Designing a small helical binder for dihydroneopterin aldolase

How can a small protein grip a surface where greasy, aromatic and charged groups lie side by side? This site on bacterial 7,8-dihydroneopterin aldolase combines a helix carrying glutamates and an isoleucine, strands bearing tyrosine, glutamine and methionine, and a loop with tryptophan, prolines and histidines. A binder has to cover the nonpolar parts without leaving buried polar groups short of partners.

Target sequence: MDRIIIEDLQVYAYHGVAQEERTIGQMFFVSLRIGSNLERAAASDDVNDTLNYADLCNDVQTVMQSGKCNLIEAAAMNIIQHLFRKYSDIAEISITLKKPWAPMGHHLKYAAVELERKRGDKDEW

Starting binder, 66 residues: RFREEMRALFRKNGLSEDDFQQFAVMLEHVGGDADKVLRRARLMGIPSLIEAAEEVRDLNRRYKAQ

Predicted complex (target, then binder):
Amino acid sequence: MDRIIIEDLQVYAYHGVAQEERTIGQMFFVSLRIGSNLERAAASDDVNDTLNYADLCNDVQTVMQSGKCNLIEAAAMNIIQHLFRKYSDIAEISITLKKPWAPMGHHLKYAAVELERKRGDKDEW
Amino acid sequence: RFREEMRALFRKNGLSEDDFQQFAVMLEHVGGDADKVLRRARLMGIPSLIEAAEEVRDLNRRYKAQ
Repeated sequence: MDRIIIEDLQVYAYHGVAQEERTIGQMFFVSLRIGSNLERAAASDDVNDTLNYADLCNDVQTVMQSGKCNLIEAAAMNIIQHLFRKYSDIAEISITLKKPWAPMGHHLKYAAVELERKRGDKDEW
Repeated sequence: RFREEMRALFRKNGLSEDDFQQFAVMLEHVGGDADKVLRRARLMGIPSLIEAAEEVRDLNRRYKAQ
């Protein structure tokens, strides 16, 4: 399946369990691999026949900043659900949500979750 | 300049450019409140990061005092 890729979009947000995370915040990185049929856009060369990259980035920013989840799993799922609702042409979404300042007492580059969902999965709302 | 002094403090403590960039972005988001960023850095439990954040707080105080 054809895919649109957004890699490591930087979003400052307030997700986390610790109060300092919820009040002070931190930088997150969001990557998307969006499954959609791109044949029409490739044939027409018409921007209206594809998914708008700028709108996708703005949507991720808005969803990440619209609330404070305890878990990055929940934050990632909120993005997936929003994109499925807004864009009827999206068939699949894979998301990686990176949290470089995970409070673990270990010096690591990041902790992350990776979720993958297809449109019409029974338990998605 | 203050930003370059912060970068030097991070380098002195053996921290990466990525570590510095994460810290600097956070400091900007809190309006330069170095005490807030120090509280957030303490949550990480990494001694070198905490020391760098304490040094930035002290540097920031010296800039305010001129």

All structures and binding outcomes here come from computation, and none from measurement. Substitutions are always in the binder, and each mutant is built on the best design so far and compared with it.

What is the binding consequence of D19->N + M26->Q + L43->F? Prediction: greatly reduced binding. In the starting design, which is kept, binder D19 hydrogen-bonds to target H107, binder M26 lies against target Y12, I24, Q26 and W101, and binder L43 meets target A18, E21 and P103. The mutant cannot be placed reliably, so there are no new contacts to explain the decline.

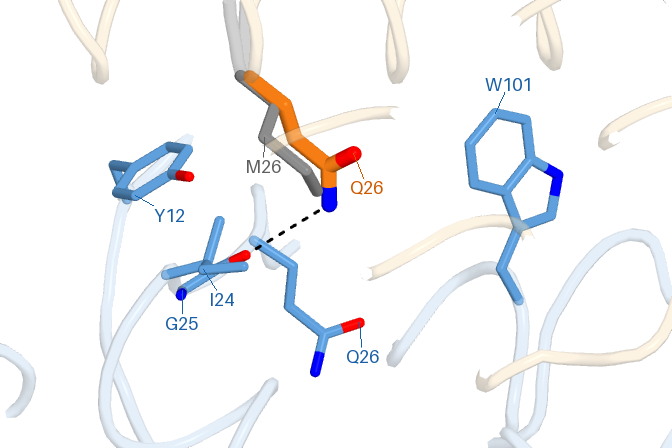
M26->Q near target Y12, I24, Q26 and W101, with the old side chain gray, the new one orange and the target residues blue. Dashes in these pictures mark polar contacts in a single prediction; the text counts only contacts that most of the models share.

Does M26->R + R40->F + D58->E improve or worsen binding? Prediction: it worsens it, so the starting design stays. Arginine at 26 reaches the backbone of target G25 but leaves target Y12 and W101. Phenylalanine at 40, on the neighbouring binder helix, cannot make the old arginine's hydrogen bonds to target Q26 and the W101 backbone. Position 58 stays off the interface. Reduced cover of the target tryptophan may be the cost.

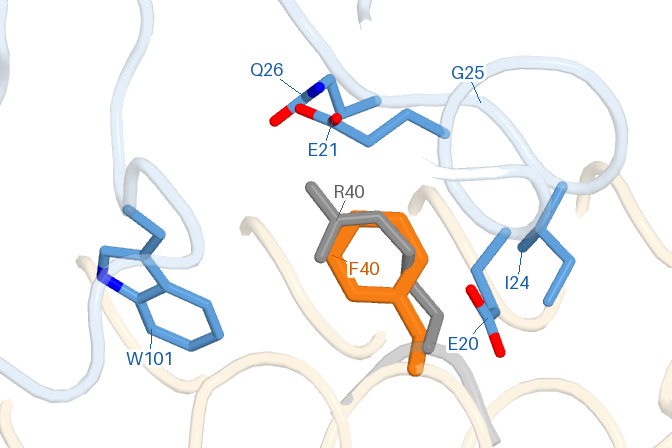
R40->F near target E20, E21, I24, Q26 and W101.

Consider M26->V + R40->M. Does it raise, lower or preserve binding? Prediction: it raises it, and both substitutions are carried forward. The short valine only grazes the target. Methionine at 40 gives up the arginine's hydrogen bonds but lies along target E20, E21, I24 and W101, while binder Q22 gains a hydrogen bond to the backbone of target M27. A flexible, uncharged chain may fit here more easily than arginine, though neither substitution is tested alone.

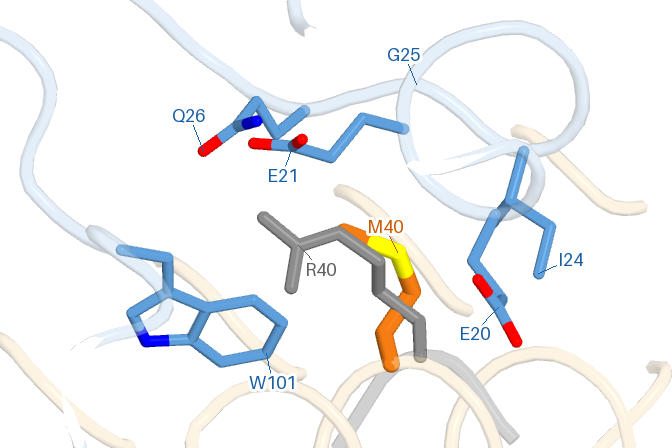
R40->M near target E20, E21, I24, Q26 and W101.

Is V26->M + K36->L + M40->W expected to increase affinity? Prediction: no, a decrease is expected, and the mutant is dropped. Methionine at 26 regains contact with target Y12, Q26 and W101, but leucine at 36 only brushes target I24, which the lysine rested on. Tryptophan at 40 reaches target Q26 and P103 while losing E20 and W101. Its double ring may be too bulky to settle beside the target tryptophan.

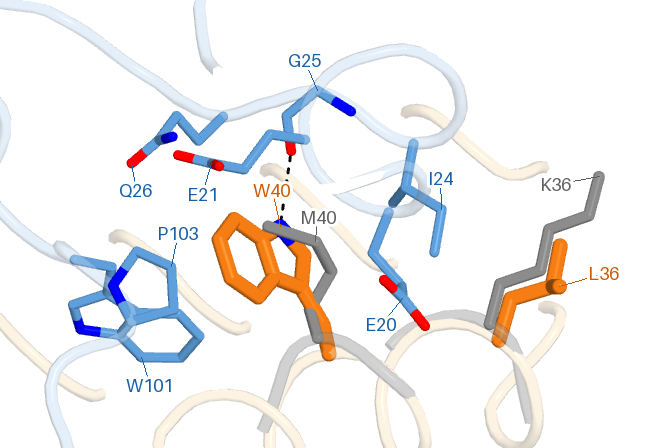
M40->W and K36->L near target E21, I24, Q26, W101 and P103.

What would you expect from V26->M + M40->Y? Prediction: stronger binding, probably, and this becomes the best design so far. Binder M26 again meets target Y12 and W101. Tyrosine at 40 keeps the methionine's contacts and adds hydrogen bonds to target Q26 and the W101 backbone. Binder D19 also gains one to target W101.

With M26 restored, this design differs from the start only by R40->Y, so tyrosine earns the credit for the predicted gain over the start. It plausibly combines the arginine's hydrogen bonding with a broad, uncharged packing surface.

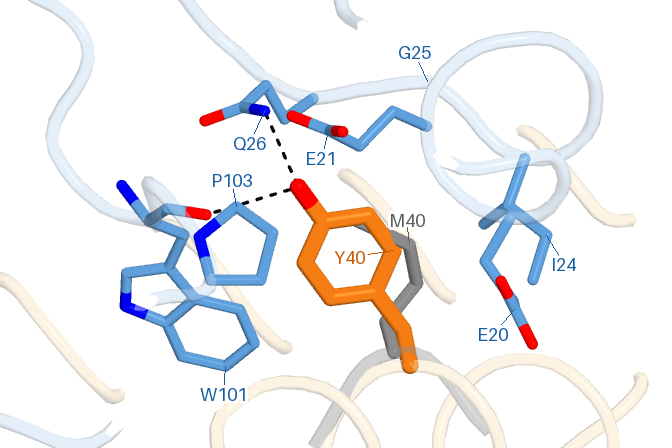
M40->Y near target E20, E21, I24, Q26 and W101.

If you tried K36->L + V37->A, what would you anticipate? Prediction: essentially no change, and the pair is not adopted. Leucine rests on target I24 as lysine did, and position 37 has no lasting target contact either way. Binder R39 gains a salt bridge to target E20, and binder M26 shifts from target Y12 toward I24 and Q26, with no evident net benefit.

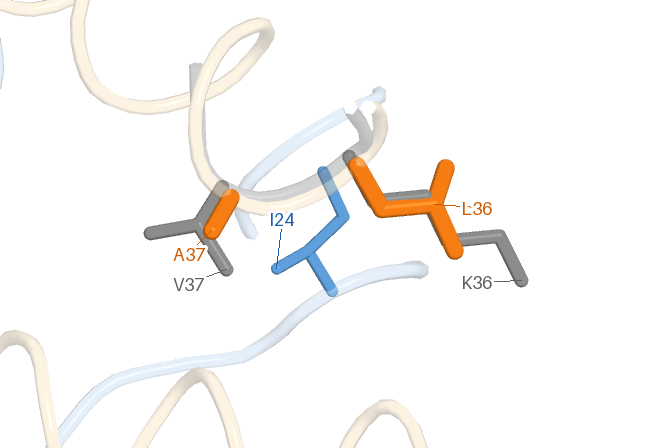
K36->L and V37->A with target I24.

How does Q22->N + F23->L + L43->Y affect binding? Prediction: greatly reduced binding, so none is kept. The shorter asparagine at 22 loses the hydrogen bond to the backbone of target M27, while leucine at 23 still touches target W101. Tyrosine at 43 adds a hydrogen bond to target E21, but binder Y40 loses its bond to the W101 backbone. The new bond may be a poor trade for those backbone anchors.

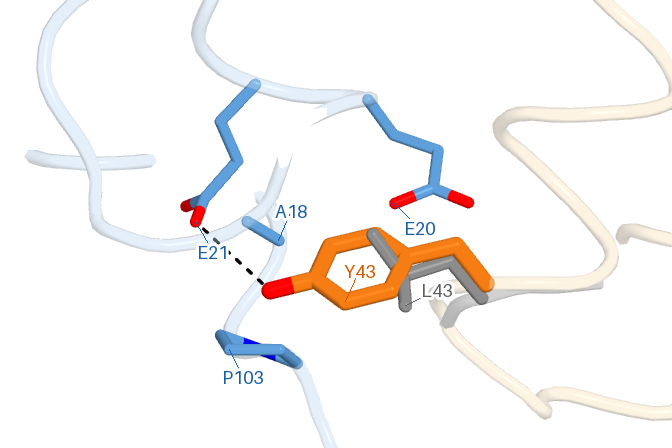
L43->Y near target A18, E20, E21 and P103.

Can you tell whether R1->S + F23->L + K36->L improves or worsens binding? Prediction: it improves it, and all three are carried forward. Position 1 is off the interface, and the leucines keep their predecessors' partners, target W101 for position 23 and target I24 for position 36. The R39 salt bridge and M26 shift appear in the binder again, as in the neutral K36->L + V37->A mutant. The contacts therefore do not explain the gain.

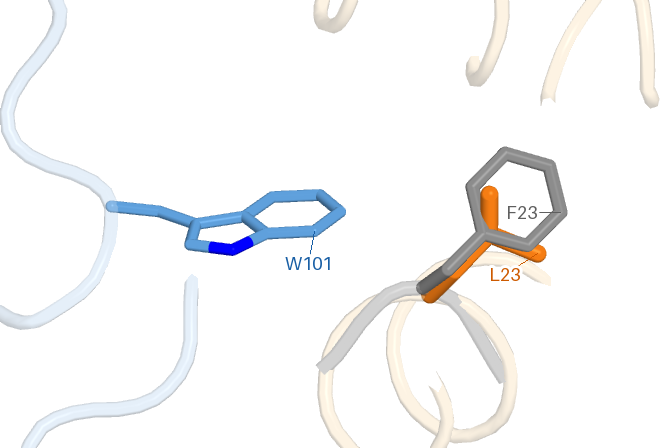
F23->L beside target W101.

Consider L15->I + Y40->F. Does binding rise, fall or hold? Prediction: it falls sharply, and the mutant is set aside. Binder position 15, in a loop, loses a glancing contact with target H107. Phenylalanine at 40 touches the same residues as tyrosine but lacks the hydroxyl that bonds to target Q26 and the W101 backbone. A ring that covers these polar groups without pairing with them is a likely cost, although the loop substitution may contribute.

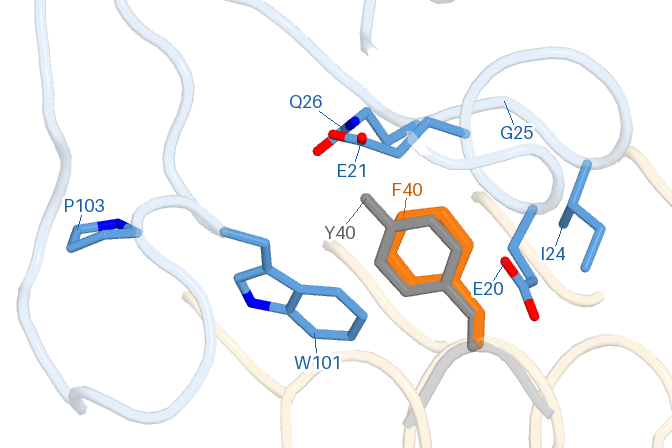
Y40->F near target E20, E21, I24, Q26 and W101.

Should V25->P + I46->V increase affinity? Prediction: no, a large decrease is expected, and neither is kept. Binder V25 had rested on target Y12 and M27, and binder I46, in a loop, on target H106 and H107. The mutant has no dependable bound arrangement. Proline lacks the backbone NH that a helix needs, so distortion at 25 is a reasonable suspect.

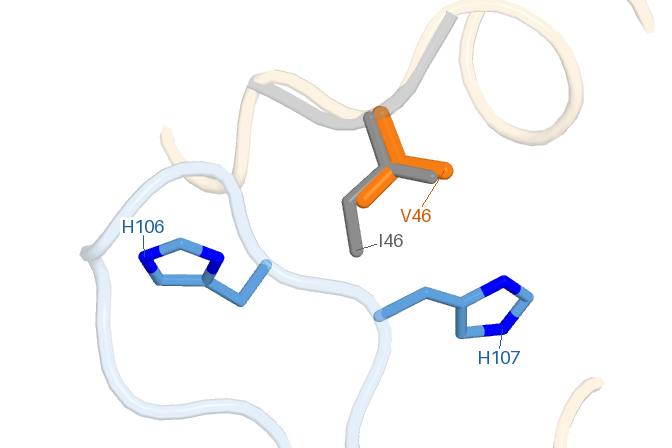
I46->V beside target H106 and H107.

What would you expect if L15->S + Q22->W were applied? Prediction: much weaker binding, most likely, so the best design so far stands. Serine at 15 loses the light touch on target H107. Tryptophan at 22 meets target W101 but gives up the glutamine's packing and backbone hydrogen bond with target M27. Binder D19 also loses its bond to target H107, suggesting that the disturbance spreads along the helix.

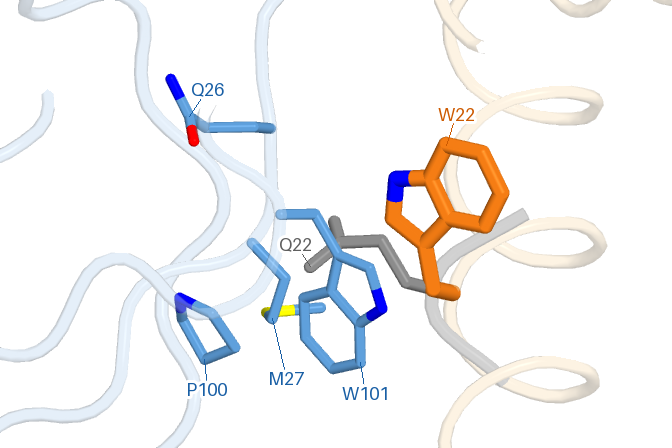
Q22->W near target Q26, M27, P100 and W101.

What outcome would you anticipate for D19->N + Q22->M + M44->W? Prediction: a steep decline, and the mutant is discarded. Asparagine at 19 loses the aspartate's hydrogen bonds to target W101 and H107. Methionine at 22 trades target M27 for F29 and P100. Tryptophan at 44 keeps the main-chain bond to target G105 and adds one to the W101 backbone, but binder M26 and Y40 both lose hold of target W101. The larger ring may be crowding them out.

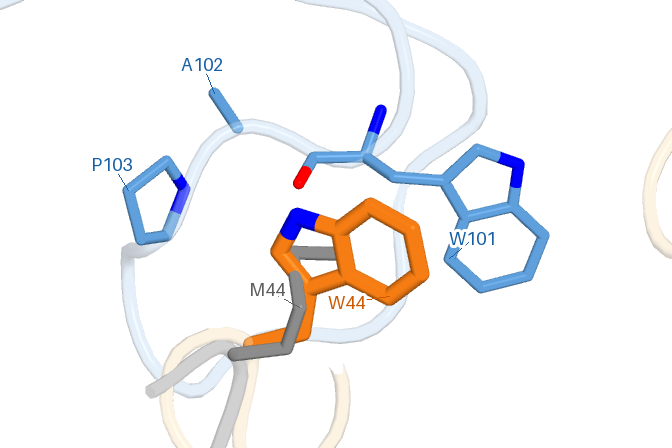
M44->W near target W101, A102 and P103.

What does D19->Q + Y40->E do to binding? Prediction: greatly reduced binding, so neither is adopted. Glutamine at 19 has no lasting contact in place of the aspartate's hydrogen bonds. Glutamate at 40 still touches target I24 and W101 but loses the tyrosine's hydrogen bonds. It also brings negative charge near target E20 and E21, which probably repel it.

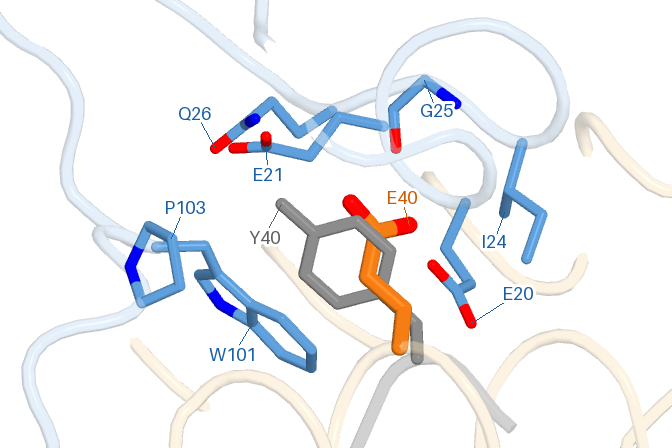
Y40->E near target E20, E21, I24, Q26 and W101.

Does M26->L + L36->S help or harm binding? Prediction: it harms it greatly, and the pair is dropped. Leucine at 26 keeps target W101 but swaps I24 and Q26 for Y12, while serine at 36 still touches target I24. Binder R39 loses its salt bridge, and binder Y40 its bond to the target W101 backbone. Thinner nonpolar cover over target I24 may unsettle these neighbours.

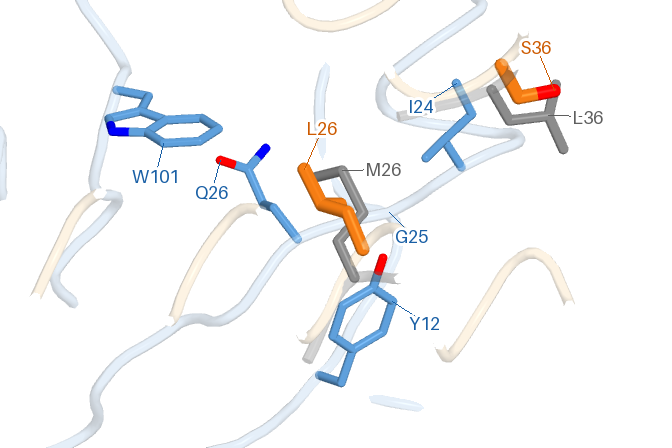
M26->L and L36->S near target Y12, I24, Q26 and W101.

Consider D19->H + V30->I + L43->P. Is binding raised, lowered or preserved? Prediction: it is lowered sharply, and nothing is carried forward. Binder D19 had bonded to target W101 and H107, binder V30 had skimmed target I24, and binder L43 had covered target A18, E20 and P103. No trustworthy complex emerges. Proline may disrupt the helix that carries binder Y40, but its effect cannot be separated from the others.

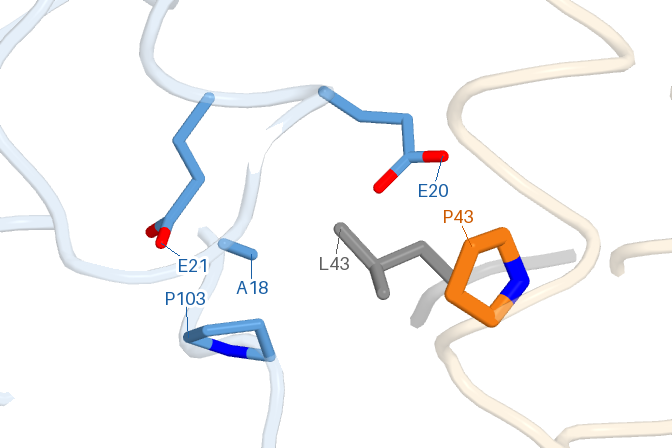
L43->P near target A18, E20, E21 and P103.

Is higher affinity expected from R39->W + L43->K? Prediction: no, a large decrease is expected, so the best design so far remains. Tryptophan at 39 hardly reaches target E20, where arginine made a salt bridge. Lysine at 43 touches target E20 and P103 but leaves A18 and forms no salt bridge of its own. The mutant seems to lose both a charge pair and a nonpolar fit.

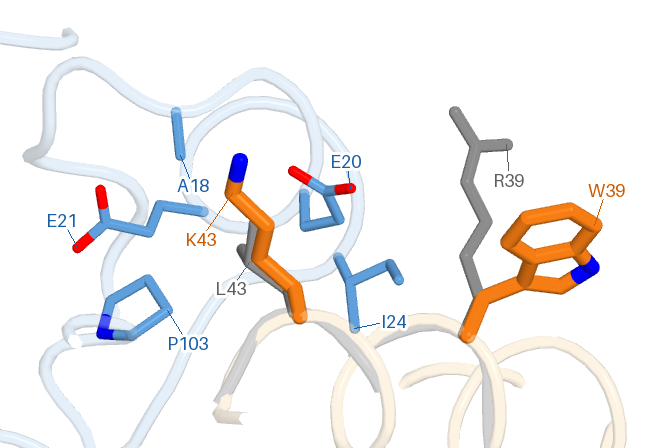
L43->K and R39->W near target A18, E20, E21 and P103.

What would you expect of L15->S + M26->D + L49->I? Prediction: probably much weaker binding, and the mutant is not kept. Serine at 15 again loses target H107, while isoleucine at 49 keeps target W101 and adds H107. Aspartate at 26 hydrogen-bonds to target Y12 and W101 but gives up the methionine's packing. Stripping water from a carboxylate in this largely nonpolar spot may cost more than the bonds return.

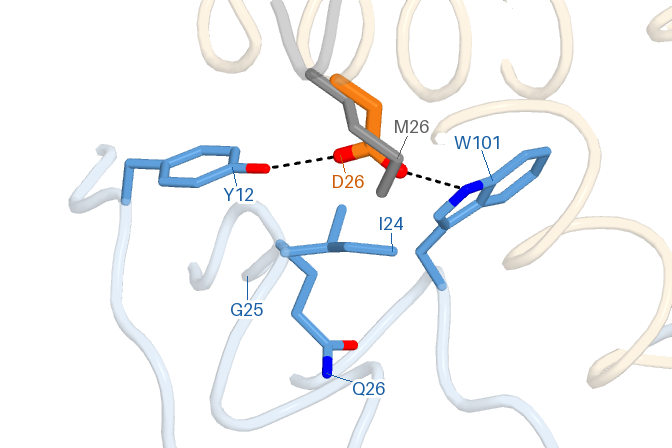
M26->D near target Y12, I24, Q26 and W101.

If you tried R39->K + L43->N, what would you anticipate? Prediction: a large decline, so neither is retained. Lysine at 39 touches target E20 without the arginine's salt bridge. Asparagine at 43 hydrogen-bonds to that glutamate but leaves target A18 and P103. Here too, a polar contact appears to be poor compensation for what is lost.

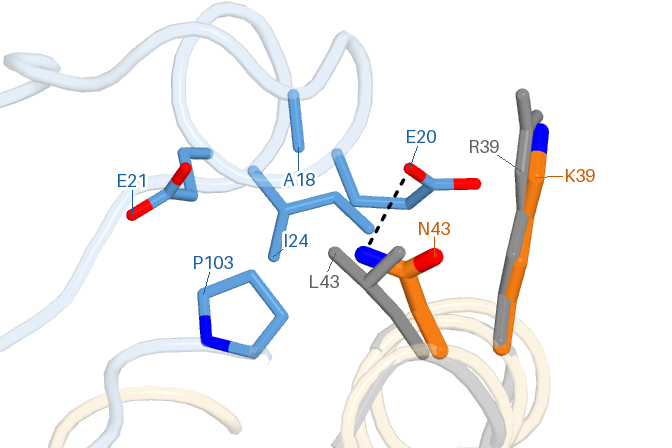
L43->N and R39->K near target A18, E20, E21 and P103.

The best design overall carries R1->S + F23->L + K36->L + R40->Y. It is predicted to bind far better than the start, and its interface is modelled with confidence.

Final binder: SFREEMRALFRKNGLSEDDFQQLAVMLEHVGGDADLVLRYARLMGIPSLIEAAEEVRDLNRRYKAQ

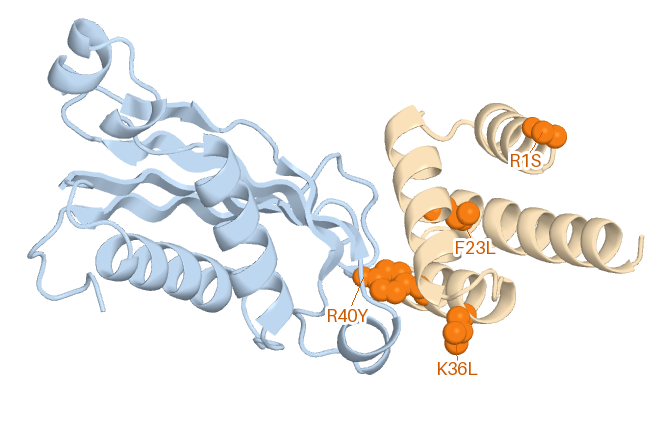
The whole final complex, with the target pale blue, the binder pale orange and the side chains that differ from the start as orange spheres.

What does this target want from a binder? The predictions favor surrounding target W101 with nonpolar side chains, here binder L23, M26, M44 and L49. The best supported choice is tyrosine at binder position 40, whose ring packs against the target helix and tryptophan while its hydroxyl bonds to target Q26 and the W101 backbone.

Around that core, the predictions favor aspartate at binder position 19 for target W101 and H107, glutamine at 22 for the target M27 backbone, and arginine at 39 for target E20. Moderate nonpolar side chains complete the rim: binder V25 on target Y12 and M27, binder L36 on target I24, binder L43 on target A18 and P103, and binder I46 on target H106 and H107. These preferences are less certain, because the positions changed only in combination.

The predictions argue against proline in the contacting helices, charge at binder position 26, glutamate or phenylalanine at 40, tryptophan at 22, 39, 40 or 44, and polar or aromatic replacements at 43. They favor new hydrogen bonds when the surrounding packing and existing backbone bonds survive.